A tryptophan at the very end of the target chain marked this site, offering a broad aromatic surface beside a tyrosine and a cluster of helix side chains. The target was a bacterial Knr4/Smi1-like domain-containing protein, and the binder a 79-residue minibinder. All structures and binding outcomes here came from computation, and none was measured.

Target sequence: MKEELMRRIEYFLENHPELKGVPATIKEIAKAEEELQIKLDDDYKEFIKRFGGSYAGIAIHAFSNASSLGNETIIKLTNWCRESFEGDEFSPEINKSLIFSDDGSGNPIAINANGEVVIYYHDSGDKEVLSRSFGSFVEENFAEW

Starting binder: GEIYDHTQDGINLTVIIEDLDSEDDDEIVYEVYMDDDGDVRIRSVRRNGKTVEFRDAGLSKEQHSYISFITALFVAELN

The starting design, the first lead, laid its helix across the site. Binder Y4, E62, S65, Y66 and F69 surrounded that tryptophan, target W145, while the far end of the helix met target E18, L19 and S68. Every substitution below was made in the binder and judged against the current lead.

## Variant 1: Y66->F

For Y66->F, the predicted effect was negative. The helix tyrosine had packed against target W145, and the variant had no reliable pose. Phenylalanine lacks only the hydroxyl, which had formed no hydrogen bond to the target, so the contacts did not explain the loss.

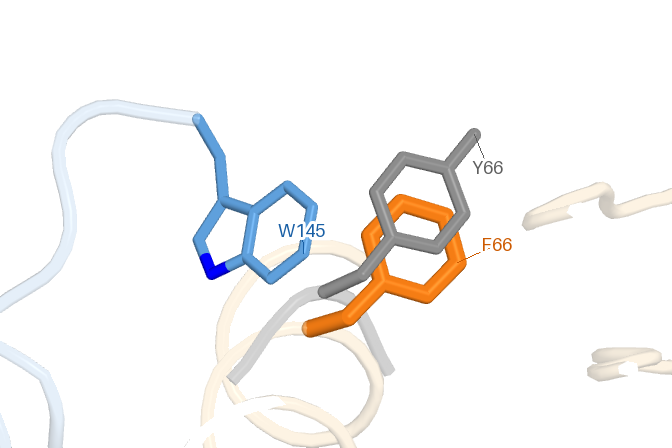
Binder Y66->F beside target W145, with the old side chain gray, the new one orange and target residues blue. In every panel, a dashed line is a polar contact in that particular model; the text follows the consensus of the predictions, so the two can differ.

## Variant 2: S68->A/F69->W/A72->R

The combination S68->A/F69->W/A72->R was predicted to be severely damaging. In the lead's helix, S68 had hydrogen-bonded to target Y55 and the G57 backbone, F69 had nestled among target F12, H16, L19, Y55 and W145, and A72 had rested on target Y55. No dependable pose remained. Lost hydrogen bonds or added bulk could have been responsible, and no single substitution could be blamed.

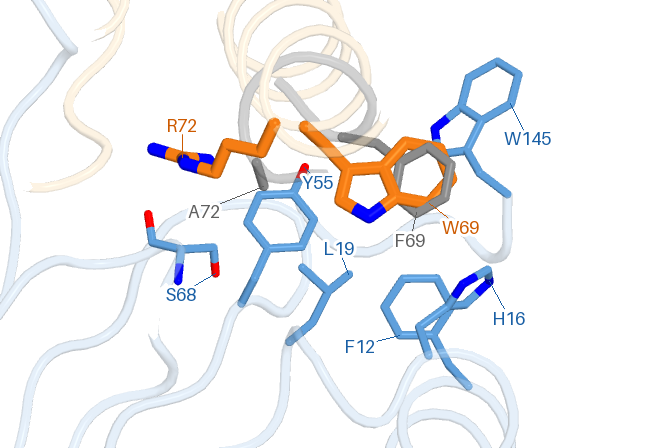
F69->W and A72->R laid onto the earlier design's pose, with target F12, H16, L19, Y55, S68 and W145.

## Variant 3: F69->M

With F69->M, predicted affinity was much lower, and the binder could not be placed with confidence. Methionine is hydrophobic but flexible, and probably could not reproduce the fit of a flat ring in the target's largely aromatic pocket.

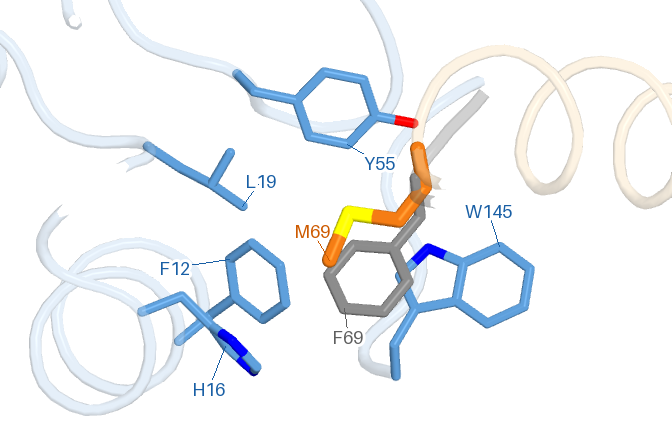
F69->M among target F12, H16, L19, Y55 and W145.

## Variant 4: V75->R

V75->R was predicted to be advantageous. Near the end of the helix, valine had simply packed against target S68. Arginine kept that packing and added a hydrogen bond to the same residue's backbone, suggesting that a long, polar side chain suited this loop-rich edge. The variant became the current lead.

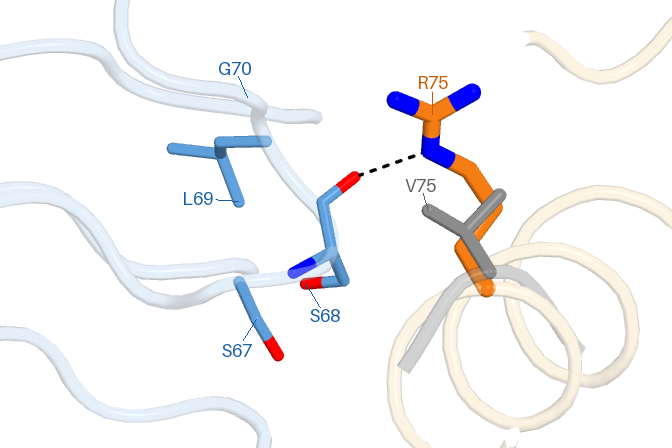
V75->R near target S67, S68, L69 and G70.

## Variant 5: R55->F

The predicted effect of R55->F was strongly negative. This loop arginine had formed a salt bridge with target D123 in the starting design, but had no persistent contact in the current lead. The lead's contacts therefore did not explain why the variant lacked a reliable pose.

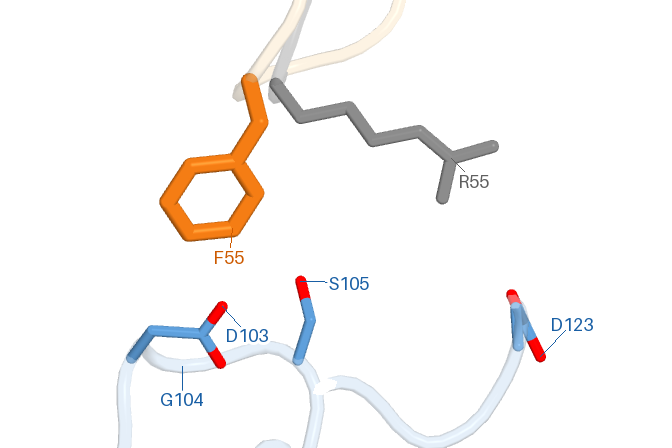
R55->F near target D103, G104, S105 and D123.

## Variant 6: F69->Q

F69->Q gave far lower predicted affinity. Glutamine replaced the ring that had packed between target F12, Y55 and W145 with a polar amide, and no credible pose emerged. Together with the methionine result, this suggested that the pocket needed shape as well as hydrophobicity.

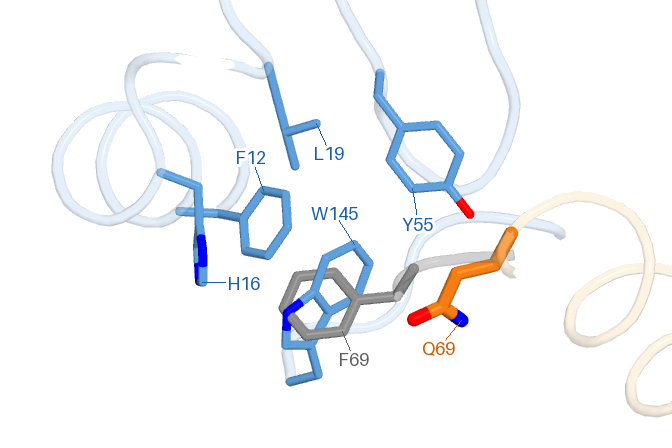
F69->Q with target F12, H16, L19, Y55 and W145.

## Variant 7: E62->R

For E62->R, predicted affinity was higher. Both side chains packed on target W145 from the start of the helix, and the differences lay elsewhere. Binder K61 gained packing and a salt bridge with target E140, and binder H64 settled against target I58, while binder S68 and F69 lost hydrogen bonds to target Y55. Reversing the charge plausibly suited the target's acidic tail. This variant became the current lead.

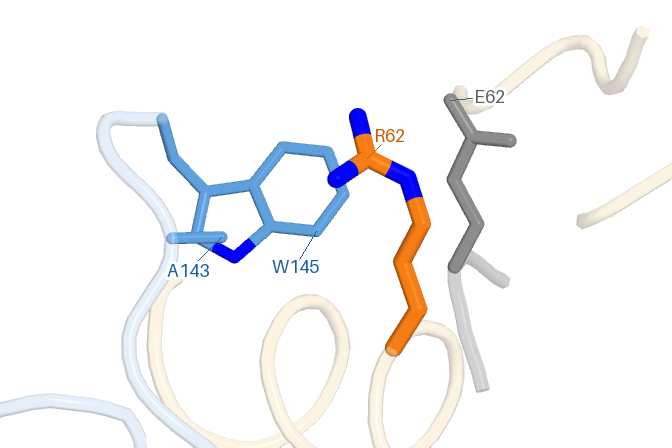
E62->R beside target A143 and W145.

## Variant 8: R55->F

Repeated in the new lead, R55->F was again predicted to be highly damaging. Arginine had only grazed target D123, and phenylalanine merely brushed target D103, S105, N107, Y121 and D123. Such faint contacts explained little, although a positive charge may have suited this acidic patch better than a nonpolar ring.

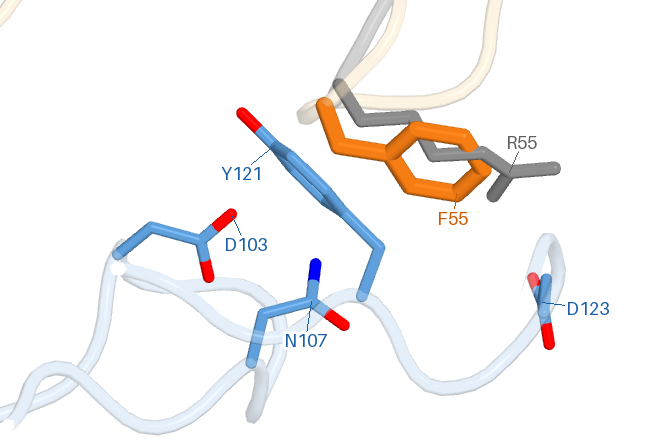
R55->F near target D103, N107, Y121 and D123.

## Variant 9: S68->T

S68->T was predicted to be tolerated, with essentially no change. The mid-helix serine now made only glancing contacts, whereas threonine hydrogen-bonded to target Y55 and the G57 backbone. However, binder S65 lost hydrogen bonds to target Y55 and N141 and its packing on W145, perhaps cancelling the gain. The lead kept serine.

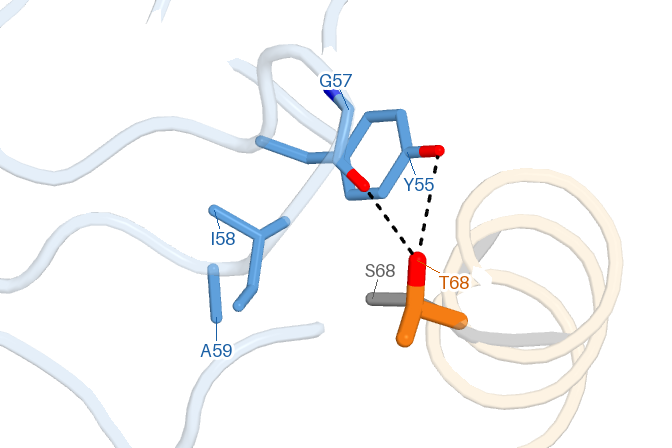
S68->T with target Y55, G57, I58 and A59.

## Variant 10: R75->A

Predicted affinity fell sharply with R75->A. Arginine had packed on target S68 and L69, but alanine reached only the serine. Contacts with target Y55 returned, while binder K61 lost its packing on target E140 and binder H64 let go of target I58 and D103. The long side chain seemed to help seat the whole helix.

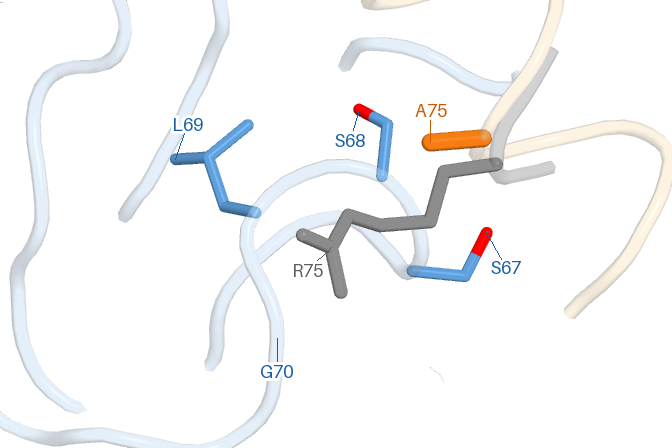
R75->A beside target S67, S68, L69 and G70.

## Variant 11: Y66->D

Y66->D had a strongly negative predicted effect and left no trustworthy pose. Aspartate removed the ring that had lain against target W145, and probably brought an unwelcome negative charge to the acidic end of the target chain.

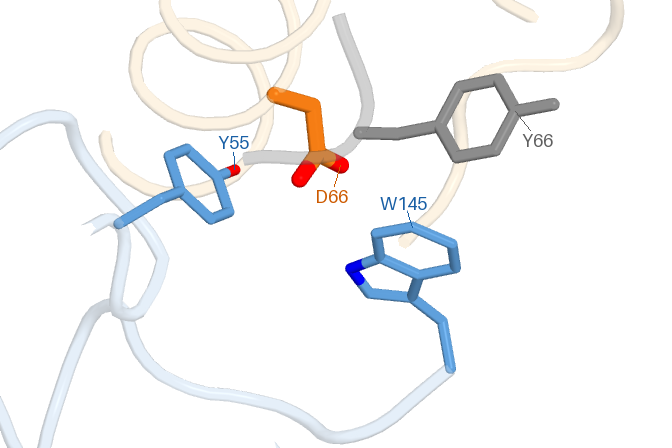
Y66->D near target Y55 and W145.

## Variant 12: H64->R

H64->R was predicted to be very damaging. The helix histidine had packed on target I58 and hydrogen-bonded to the backbone of target D103. Arginine held no lasting contact, and binder S65 lost a hydrogen bond to target Y55 and its packing on G57. A compact ring apparently fitted here better than a long, charged chain.

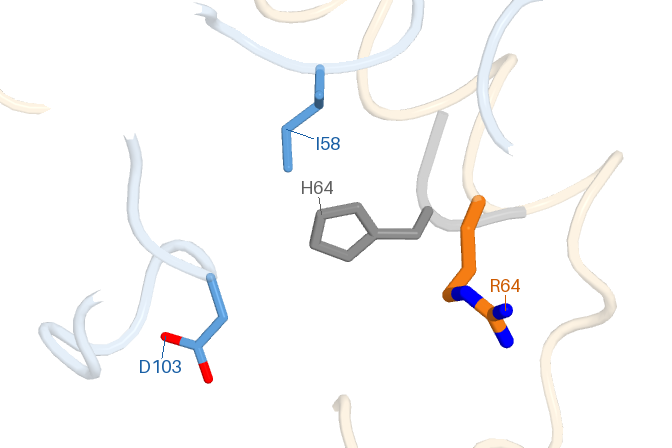
H64->R with target I58 and D103.

## Variant 13: S65->Q

With S65->Q, predicted affinity was far lower. The helix serine had tucked against target G57 and W145 and hydrogen-bonded to target Y55, W145 and the N141 backbone. Glutamine gave up those bonds and packed on target A143 and W145. Despite new hydrogen bonds elsewhere, the salt bridge from binder K61 to target E140 broke, suggesting that the larger residue had shifted the helix.

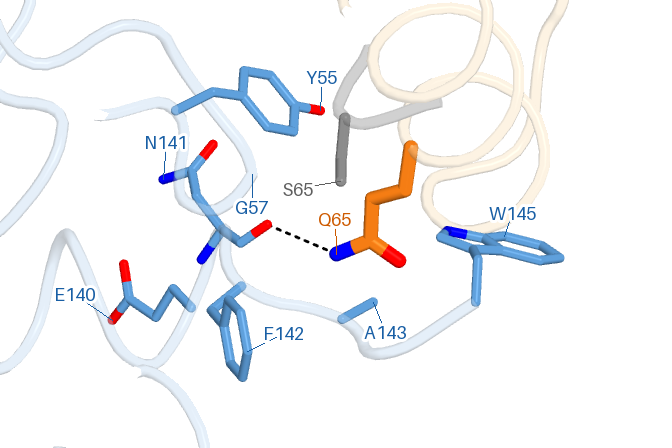
S65->Q among target Y55, G57, N141, A143 and W145.

## Variant 14: S65->M

The predicted effect of S65->M was also strongly negative. Methionine packed on target F142, A143 and W145 but lost the serine's hydrogen bonds, and the same salt bridge broke. Polar and nonpolar replacements thus fared alike, pointing to a need for a small hydroxyl-bearing residue.

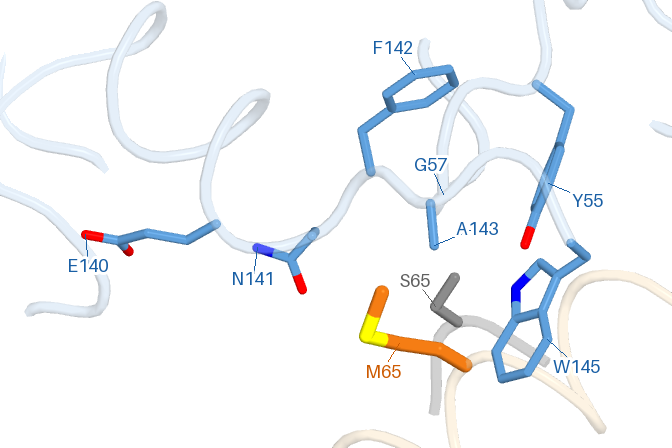
S65->M among target Y55, G57, F142, A143 and W145.

## Variant 15: A72->G

A72->G left predicted affinity about the same. The helix alanine had only skimmed target L19 and S68, and glycine still skimmed the latter, so the methyl group seemed to contribute little. Binder A76 gained packing on target S67, while binder S65 lost its bond to target N141. The lead retained alanine.

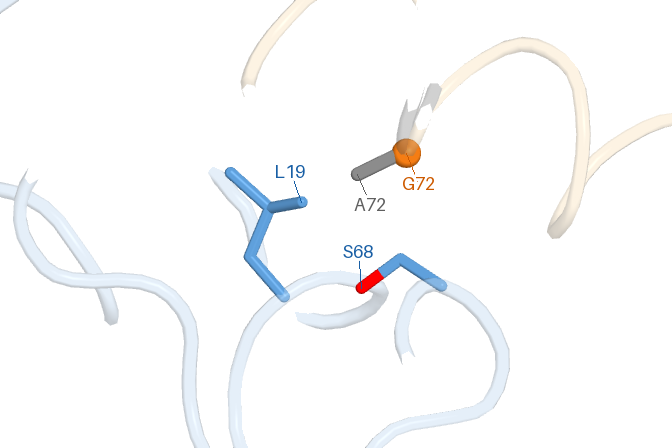
A72->G near target L19 and S68.

## Variant 16: Y66->G

For Y66->G, predicted affinity was much lower. Glycine scarcely reached target W145, where tyrosine had packed, and binder H64 and R75 lost packing on target I58 and L69, respectively. Besides removing the ring, glycine may have weakened the helix.

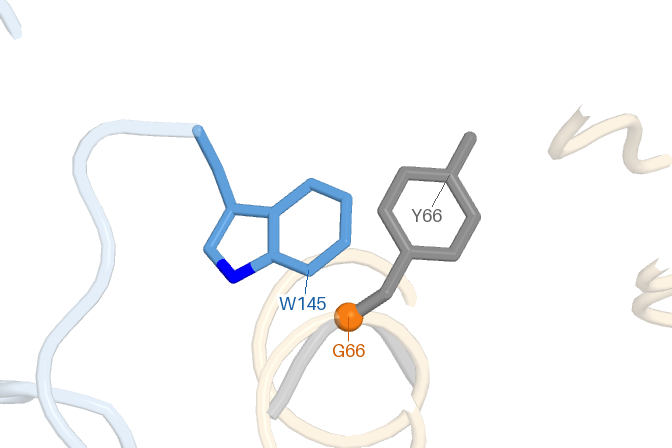
Y66->G beside target W145.

## Variant 17: S22->A/Y30->R/N79->Q

The predicted effect of S22->A/Y30->R/N79->Q was positive. Loop position 22 made no lasting target contact with either residue. On a strand, R30 hydrogen-bonded to the backbone of target G104, where tyrosine had made no stable contact. At the binder's end, Q79 packed on target S67 and hydrogen-bonded to its backbone, whereas asparagine had only grazed it. Binder S65 lost some contacts with target Y55, N141 and W145. Longer reach may have helped, but no substitution could be credited alone. All three were carried forward.

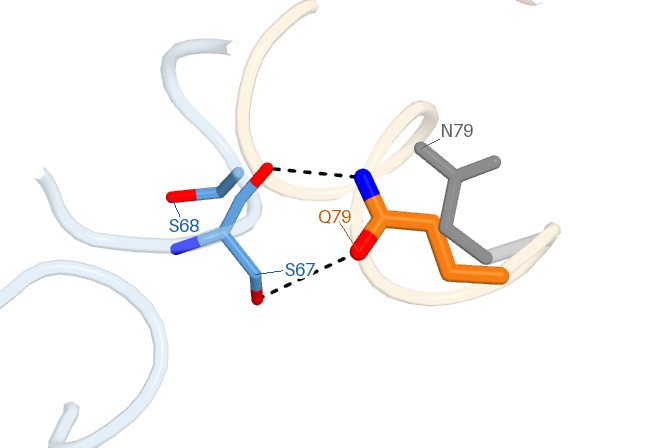
N79->Q beside target S67 and S68.

## What the target favored

The best design carried S22->A/Y30->R/E62->R/V75->R/N79->Q. Its modelled interface was confident, and its predicted affinity was far higher than at the start.

Final binder: GEIYDHTQDGINLTVIIEDLDAEDDDEIVREVYMDDDGDVRIRSVRRNGKTVEFRDAGLSKRQHSYISFITALFRAELQ

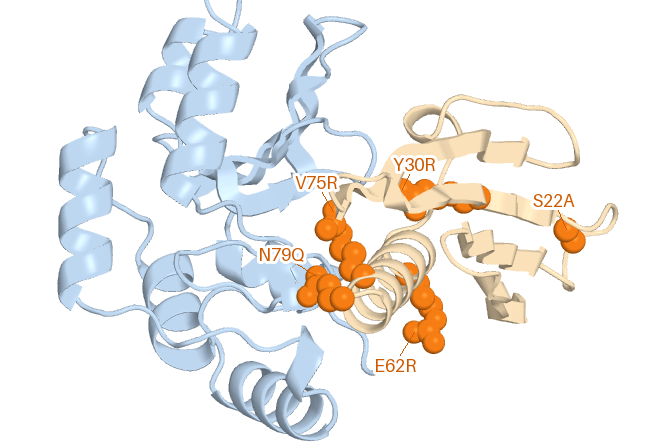
The final complex, with the target pale blue, the binder pale orange and the side chains that differ from the start as orange spheres.

The predictions favored a helix anchored by F69 in the pocket of target F12, H16, L19, Y55 and W145, with Y66 against the tryptophan and a small, hydrogen-bonding S65 beside it. They preferred histidine at binder position 64, against target I58 and D103, and arginine at 55, 62 and 75, facing the patch near target D123, the acidic tail and target S68, respectively. Binder R30 and Q79 reached target backbone at the edges, though they were favored only as part of a group. Position 68 accepted threonine and position 72 glycine.

The predictions argued against flexible replacements for binder F69, long side chains at 65, arginine at 64, phenylalanine at 55 and shortening of R75. They also disfavored every replacement tried for Y66, even phenylalanine.